The target is the biotin carboxyl carrier protein subunit of acetyl-CoA carboxylase from a Bacteroidales bacterium.

Target sequence: MEPKKFIAVDKGSMQEYCFEIDKKGEILINGQKCEVEFTHNKSGLTFIHLAGKKYIIEIVSNDQNNYELLINGNSYTFSLETPLSLEKLKKKIEEEKQSTTYLIKAPMPGTILEVNVEEEQAVNLGETTLILEAMKMENAITSEHTGTVTRVFIKKGDIISKNDPLIEIEKNTIL

Starting minibinder sequence: SDEELEEMLRRAQQSGDLEAFAREFMRYLEEREIEIDYDNLEDPANRVLRFFLIILVGAYLYRRERGEDDNQ

Computed backbone of the complex, before any changes:
């Protein structure tokens, strides 16, 4: 039987740490068994012994697979994921982002003459966001939604192709 | 230096010999009298320590919760 794969997601840094646990409960990192000593005292406190150092583990909170701990008095917050649960989480986040965002794409090839918006700027429906030169004509590219600019992909002088992303807008949700 | 600690982290992730790298890391801190800034998540020494601790505690918690589920 293959070892079970896990990803610990550090909620402070968003770093992902991969490990496996085999059928015997042994920890594997990149396929190598990890020999680490855990001890408990009579009061029920758990200690990790690593490289001659001792670390005291205190659980502050645990909500399903999310943990808040103190380790030697320092705060750590992370979640334990499987590859499947992590994939579902990332897909849900991406779907939520796309349901609230709108991407302005280049309607034709051309050159960016002017960028009229910047990140975090509010825009209204119909407001000009940039000017594109195509076929020796200036084309005002307007927003089709009221919202806030979240990302600008281009700058003055950029040469662009049809369907290149130009500006990302987070749509207002109500009215 | 910060580059040395980042390389240490990469080797630890690829090697899997966590005890050996933890000893190398502790020796590195001692020889240079480095104190970890636990409140600074961008401190390279803190990033290395978080790698070790989160994996080990995560694995411990998984094993503990499975045992508790079996007992209920």
């Amino acid at each position: 039987m293959e070892p079970k794969k896990f990803i610990a997601v550090d909620k402070g840094s968003m770093q992902e740490y991969c490990f496996e646990i085999d059928k015997k409960g042994e920890i594997l990192i990149n396929g190598q068994k990890c020999e680490v000593e855990f001890t408990h005292n009579k009061s029920g406190l758990t200690f990790i012994h690593l490289a001659g150092k001792k670390y005291i583990i205190e659980i502050v909170s645990n909500d399903q697979n999310n943990y808040e701990l103190l380790i030697n008095g320092n705060s750590y917050t992370f979640s334990l994921e499987t590859p499947l649960s992590l994939e579902k989480l990332k897909k849900k986040i991406e779907e939520e982002k796309q349901s609230t965002t709108y991407l302005i794409k280049a309607p034709m090839p051309g050159t960016i003459l002017e960028v009229n918006v910047e990140e975090e700027q509010a825009v209204n429906l119909g407001e000009t966001t940039l000017i594109l030169e195509a076929m020796k004509m200036e084309n005002a590219i307007t927003s089709e939604h009221t919202g806030t600019v979240t990302r600008v992909f281009i700058k003055k002088g950029d040469i662009i192709s049809k369907n290149d992303p130009l500006i990302e807008i987070e749509k207002n949700t109500i009215l | 230096s910060d580059e040395e600690l980042e390389e240490m982290l990469r080797r630890a992730q690829q090697s899997g010999d966590l005890e050996a790298f933890a000893r190398e890391f502790m020796r590195y801190l001692e020889e240079r009298e480095i104190e970890i800034d636990y409140d600074n998540l961008e401190d390279p020494a803190n990033r290395v320590l978080r790698f070790f601790l989160i994996i080990l505690v995560g694995a411990y918690l998984y094993r503990r919760e499975r045992g508790e589920d079996d007992n209920q």

All structures and binding outcomes here come from computation rather than measurement.

The binder with histidine in place of Tyr38 and methionine in place of Arg64 is predicted to match the starting design. Either ring at loop position 38 rests against the target's Asn74, and the methionine gives up only a marginal contact with target Ile59. The starting design remains the template, the best design so far on which each candidate is built.

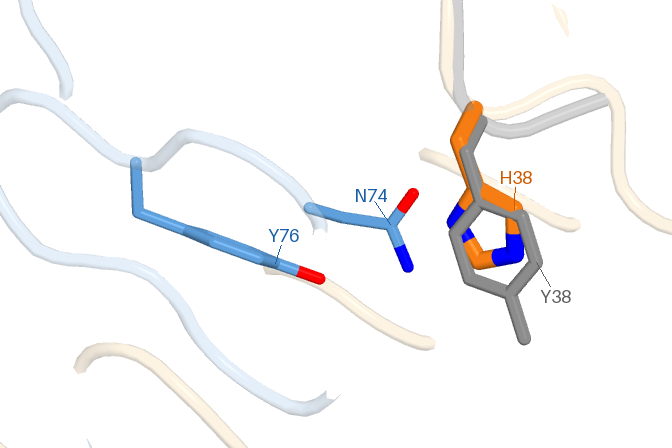
Histidine in place of Tyr38 near target Asn74 and Tyr76, with the old side chain gray, the new one orange and target residues blue. Throughout, dashed lines are the polar contacts of just the one model drawn; some don't hold up in repeat predictions, and the text doesn't count them.

As long as glycine in place of Ser1 and phenylalanine in place of Met26 are included, the binder is expected to outbind the template. Position 1 makes no lasting contact either way. In helix 2, the phenylalanine keeps methionine's contact with target Lys53 and also reaches Ala51. The broader ring may explain the gain, though it is not tested alone. Both replacements enter the template.

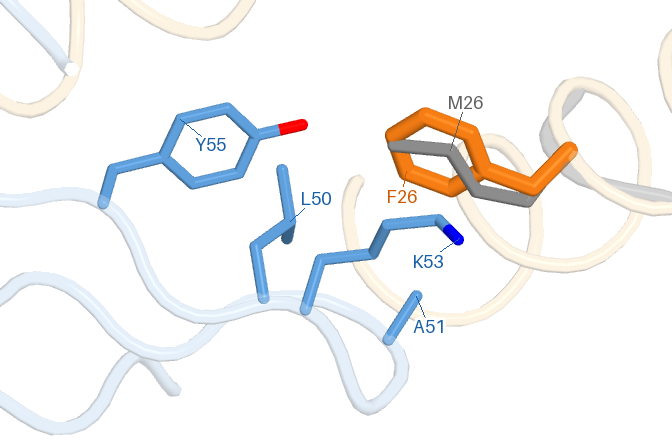
Phenylalanine in place of Met26, with target Leu50, Ala51, Lys53 and Tyr55.

With alanine in place of Arg50 and valine in place of Leu56, this candidate is predicted to bind far more weakly. In the template's helix 3, Arg50 forms a salt bridge with target Asp10 and lies against Tyr76, while Leu56 sits among target Val36, Ile48 and Leu50. No reliable complex emerges, plausibly because a charge pair and some hydrophobic reach disappear together.

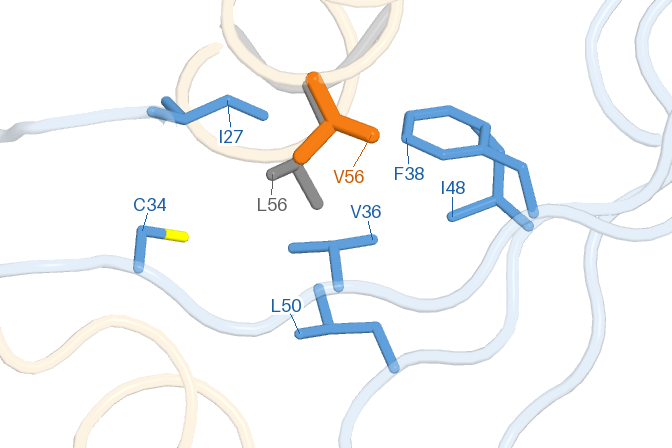
Valine in place of Leu56, with target Val36, Phe38, Ile48 and Leu50.

The binder with isoleucine in place of Glu19 and glutamine in place of Tyr38 underperforms the template in the predictions. Glu19, in helix 2, hydrogen bonds to the backbone of target Ala51, whereas isoleucine has no polar group and only grazes that region. The glutamine adds hydrogen bonds to target Asn74 and Tyr76, apparently too little to compensate. Binder Leu61 also loses touch with target Phe78.

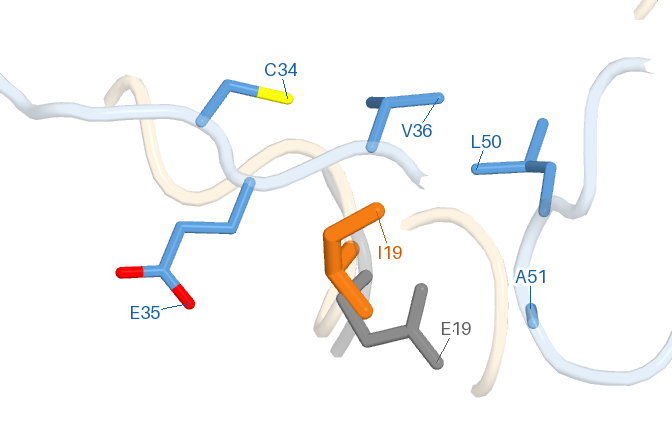
Isoleucine in place of Glu19, with target Glu35, Val36, Leu50 and Ala51.

Provided it carries serine in place of Tyr60, methionine in place of Leu61 and alanine in place of Arg64, the binder is expected to track the template closely. It sits differently, however. Tyr60 lies against target Phe38 and hydrogen bonds to His40 and Thr46, while the new serine and alanine both meet target Tyr17. Position 61 keeps target Phe78 but trades Tyr67 for Asp10 and Tyr76. The tie therefore says little about serine in the tyrosine's original site, and the template stands.

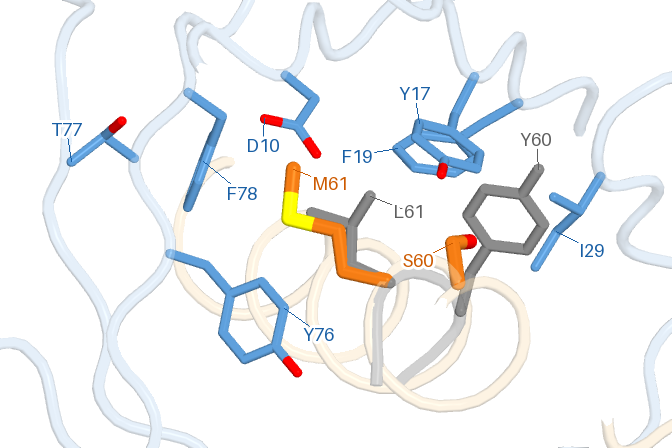
Methionine in place of Leu61 and serine in place of Tyr60, with the old binder laid onto the new pose near target Asp10, Tyr17, Tyr76 and Phe78.

With isoleucine in place of Phe51 and leucine in place of Tyr60, modelled binding is far weaker. The template's Phe51 leans on target Tyr17, and its Tyr60 supplies both ring packing and hydrogen bonds. The candidate cannot be placed with confidence, which suggests that hydrophobicity alone is insufficient at one or both positions.

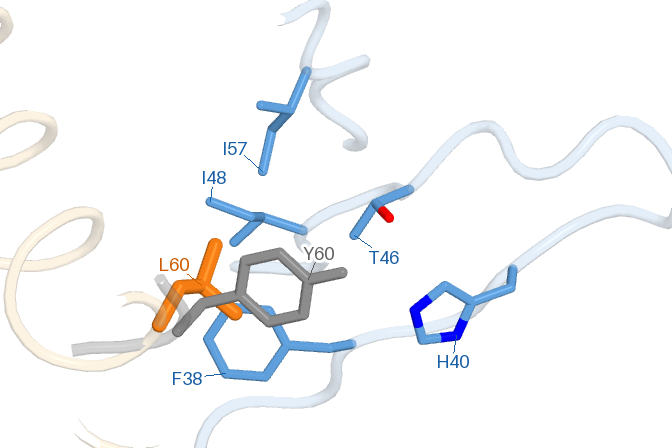
Leucine in place of Tyr60, laid onto the template's pose near target Phe38, His40 and Thr46.

The binder with histidine in place of Gln14, lysine in place of Phe26 and serine in place of Tyr38 is predicted to fall far below the template. The original residues provide, respectively, a backbone hydrogen bond to target Asn30, packing with Ala51 and Lys53, and packing with Asn74. A new lysine might repel target Lys53, but without a dependable pose the cause stays open.

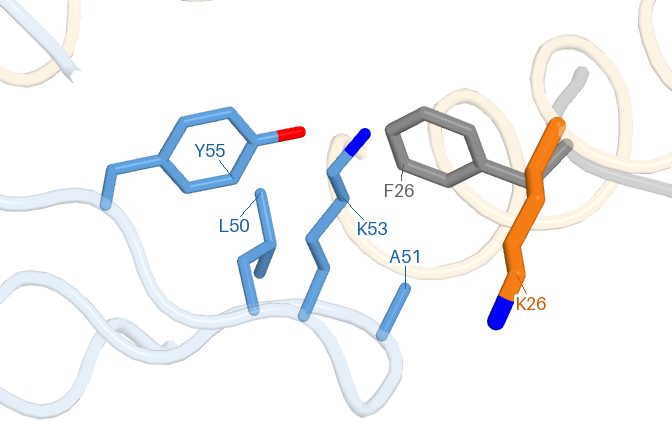
Lysine in place of Phe26, with target Leu50, Ala51, Lys53 and Tyr55.

As long as it has methionine in place of Arg50, alanine in place of Ile54 and arginine in place of Val57, the binder is expected to underperform the template badly. Binder Ile54 normally covers target Asp10, Tyr17, Tyr76 and Phe78, and Val57 nestles among target Ile48, Ile57, Leu69 and Phe78. The candidate removes the salt bridge, shrinks a central side chain and brings a long, charged one to a hydrophobic patch. Any of these could explain why it finds no convincing placement.

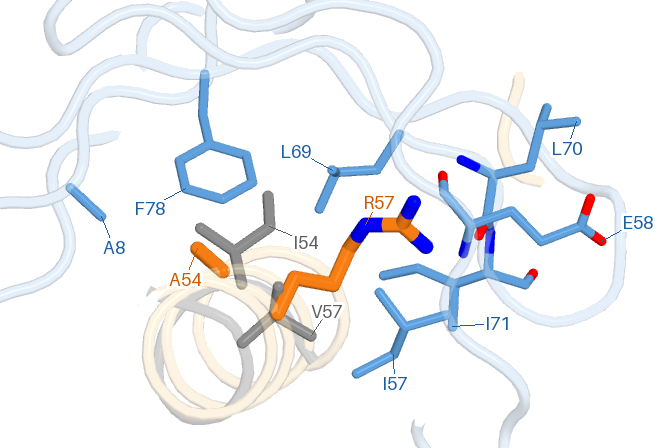
Arginine in place of Val57 and alanine in place of Ile54, laid onto the template's pose near target Ile57, Leu69, Ile71 and Phe78.

With lysine in place of Leu41 and isoleucine in place of Leu53, this candidate is predicted to bind more weakly. The loop's contact with target Gly12 becomes faint, while position 53 still meets target Tyr55, Ile71 and Tyr76. Looser loop packing may be responsible, as may isoleucine's different branching, which suits helices less well than leucine's.

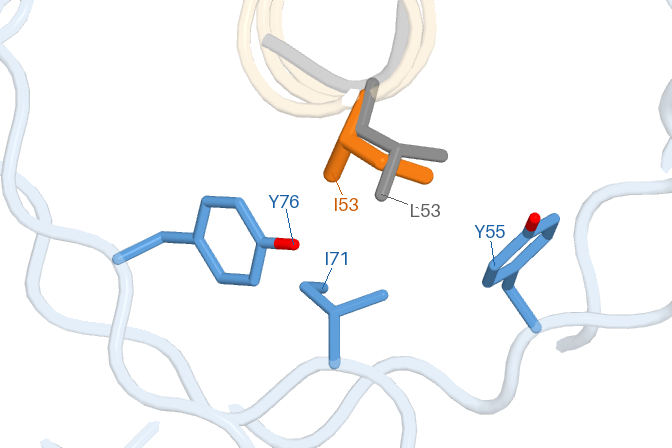
Isoleucine in place of Leu53, with target Tyr55, Ile71 and Tyr76.

The binder with valine in place of Tyr60 and glutamine in place of Arg64 trails the template in computed binding. It adopts another pose, with the valine against target Phe19 and Ile29 and the glutamine against target Tyr17. Since Arg64 hardly engages the target, losing the tyrosine's ring and hydroxyl seems the likelier cause of the move.

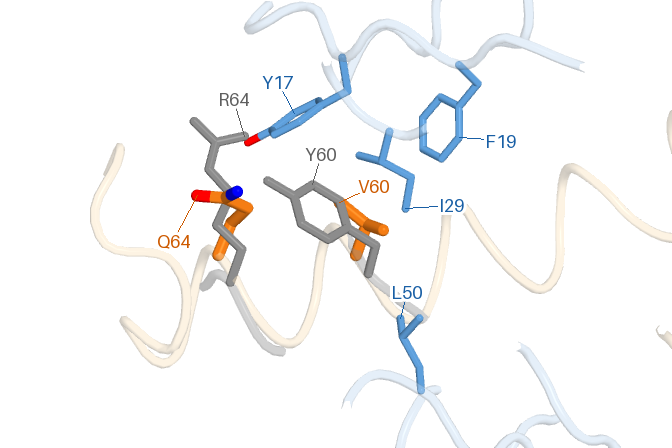
Valine in place of Tyr60 and glutamine in place of Arg64, with the old binder laid onto the new pose near target Tyr17, Phe19 and Ile29.

When methionine in place of Phe26, glycine in place of Ile54 and alanine in place of Leu56 are included, the binder is expected to underperform the template by a wide margin. The methionine loses target Ala51, the glycine only skims target Ala8, Tyr17 and Phe78, and the alanine retains just target Ile48. Binder Glu19 loses its hydrogen bond, and Ile55 and Val57 shed some packing. New contacts from binder Arg63 and Arg64 apparently cannot offset the hollowed face of helix 3.

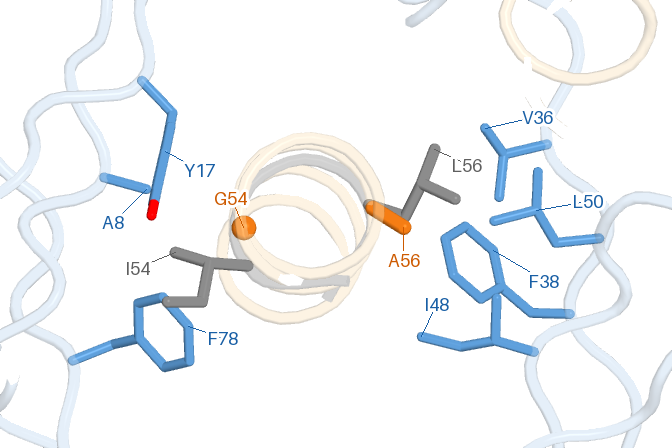
Alanine in place of Leu56 and glycine in place of Ile54, with target Tyr17, Val36, Ile48, Leu50 and Phe78.

With leucine in place of both Ser15 and Arg50, predicted binding is far weaker. Ser15, in a loop, only brushes target Ile29 and Gln32, so suspicion falls on position 50, where leucine cannot pair with target Asp10. As with the candidates bearing alanine or methionine there, no trustworthy pose results.

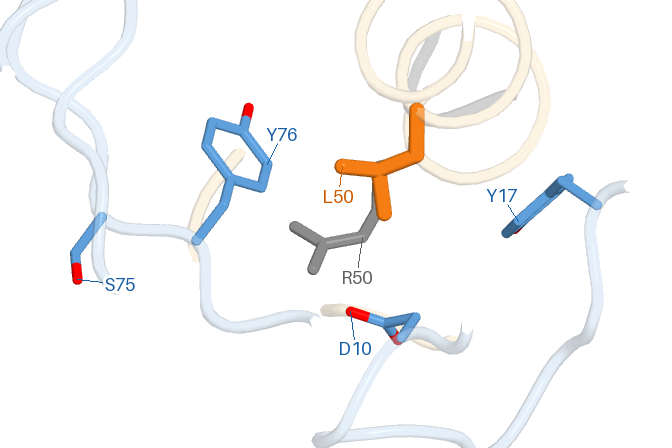
Leucine in place of Arg50, with target Asp10, Tyr17, Ser75 and Tyr76.

The binder with leucine in place of Val57 and alanine in place of Tyr60 is predicted to underperform the template. The pose changes again: position 57 keeps target Phe78 but leaves Ile48, Ile57 and Leu69 for Tyr17 and Phe19, and the alanine also meets target Tyr17. This fits a role for Tyr60 in setting the binder's orientation, though the larger leucine may contribute.

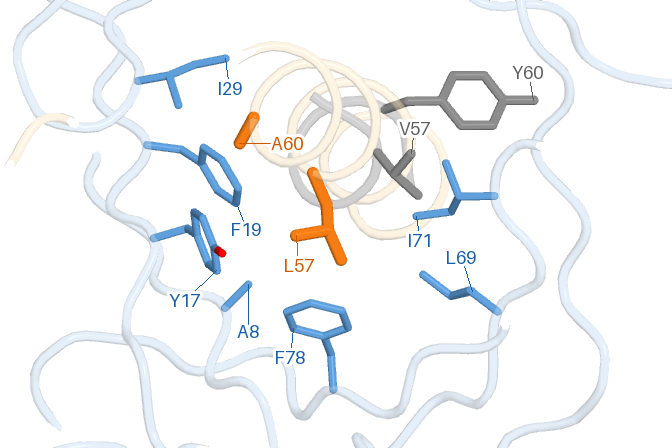
Leucine in place of Val57 and alanine in place of Tyr60, with target Tyr17, Phe19, Leu69 and Phe78.

With alanine in place of Phe21 and proline in place of Leu41, this candidate is predicted to bind more strongly. The proline keeps the contact with target Gly12 and adds Ser13, and its ring may steady the binder's loop. Position 21, in helix 2, has no lasting target contact, so any effect there is probably indirect. Elsewhere, binder Arg63 gains target Ile27, while binder Ile55 loses target Phe19. This candidate becomes the template.

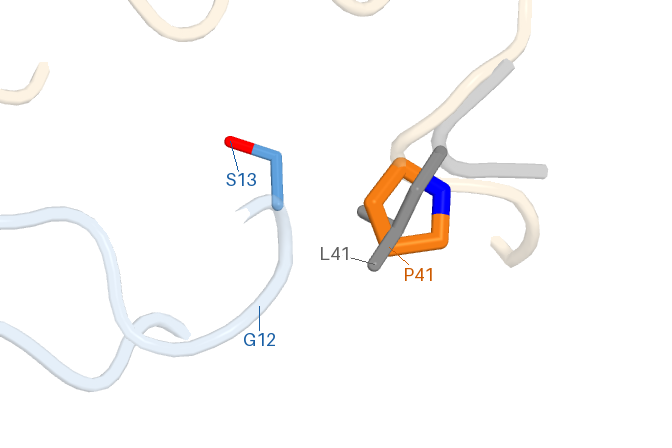
Proline in place of Leu41, with target Gly12 and Ser13.

As long as glutamine in place of Glu42, isoleucine in place of Ala59 and leucine in place of Asp69 are included, the binder is expected to outbind the template. The glutamine turns a glancing contact with target Ser13 into a hydrogen bond to its backbone. The isoleucine keeps target Phe19 and Ile27 and extends to Val36 and Phe38, seemingly filling hydrophobic space that alanine leaves empty. Binder Ile55 regains target Phe19, and position 69 stays off the interface. All three replacements are carried forward.

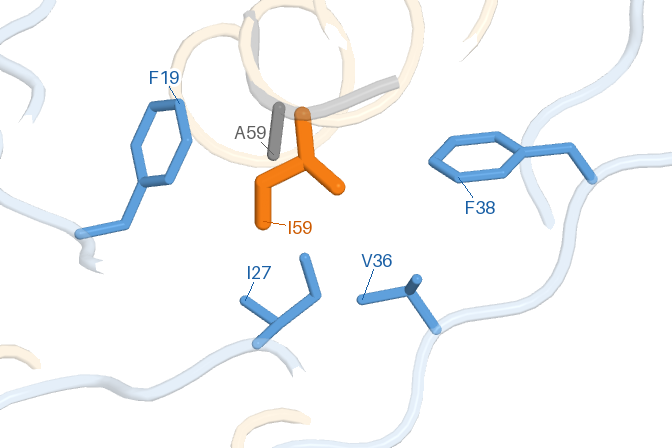
Isoleucine in place of Ala59, with target Phe19, Ile27, Val36 and Phe38.

The binder with valine in place of Glu19 and isoleucine in place of Ala22 falls far short of the template in the predictions. Both new side chains touch target Ala51, and position 22 keeps target Leu50, but the glutamate's hydrogen bond is gone. Binder Arg23 and Phe26 lose target Ala51, and binder Gln42 loses its bond to target Ser13. The added bulk at position 22 may wedge helix 2 away from the surface.

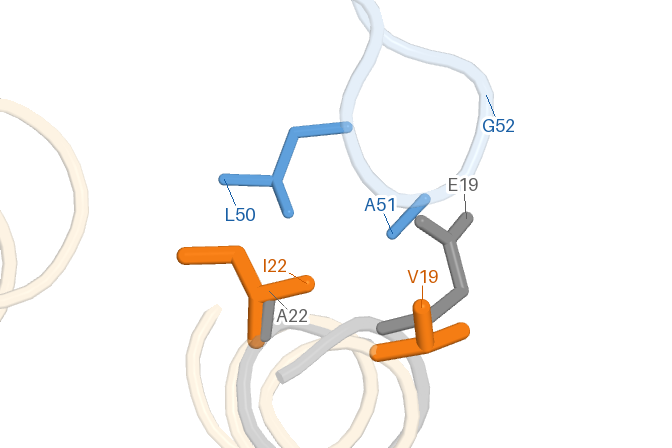
Valine in place of Glu19 and isoleucine in place of Ala22, with target Leu50, Ala51 and Gly52.

With glutamate in place of Ala20, methionine in place of Phe26 and aspartate in place of Glu68, this candidate is predicted to bind about as strongly as before. Positions 20 and 68 make no stable target contact. The methionine keeps target Lys53 but loses Ala51, while binder Gly16 gains a backbone hydrogen bond to target Gln32. Phenylalanine thus appears dispensable in this setting, and the template is unchanged.

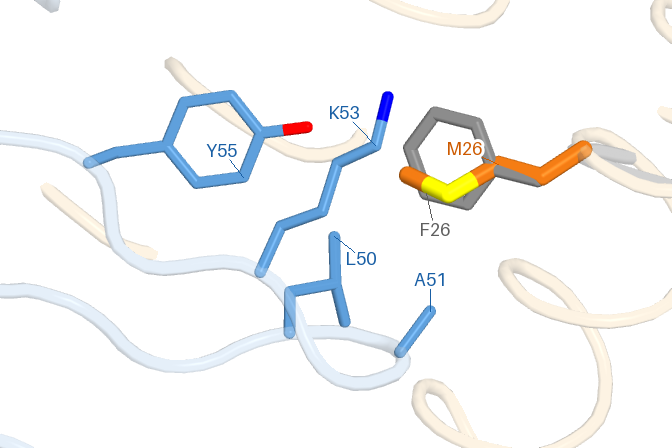
Methionine in place of Phe26, with target Leu50, Ala51, Lys53 and Tyr55.

The best design overall carries Gly1, Ala21, Phe26, Pro41, Gln42, Ile59 and Leu69. It is predicted to bind far better than the starting design, with a confidently modelled interface.

Final sequence: GDEELEEMLRRAQQSGDLEAAAREFFRYLEEREIEIDYDNPQDPANRVLRFFLIILVGIYLYRRERGELDNQ

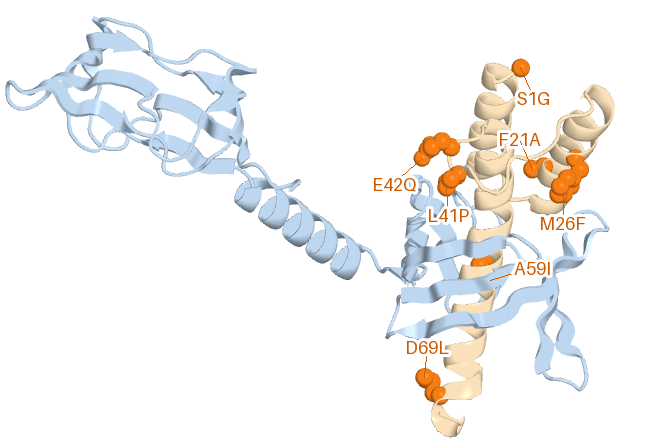
The final complex, with the target pale blue, the binder pale orange and side chains that differ from the start as orange spheres.

The predictions favor a binder whose helix 3 lays a full hydrophobic face across the target's strands, using Phe51, Phe52, Leu53, Ile54, Ile55, Leu56, Val57, Leu61 and Tyr62, with a branched side chain such as isoleucine at position 59. Polar contacts appear to position this face: arginine at 50 pairs with target Asp10, and tyrosine at 60 lies against target Phe38 while hydrogen bonding to Thr46. In helix 2, the favored pattern is glutamate at 19 for the backbone of target Ala51, a small residue at 22, and phenylalanine or methionine at 26. In the following loop, proline at 41 and glutamine at 42 suit target Gly12 and Ser13.

Because the replacements come in groups, each individual preference is an inference. Within that limit, the predictions argue against shrinking binder positions 54 and 56, removing Arg50, putting positive charge at 26, 41 or 57, and placing branched hydrophobic residues at 19 and 22. They also favor keeping Tyr60, since every candidate without it either changes pose or has no reliable one.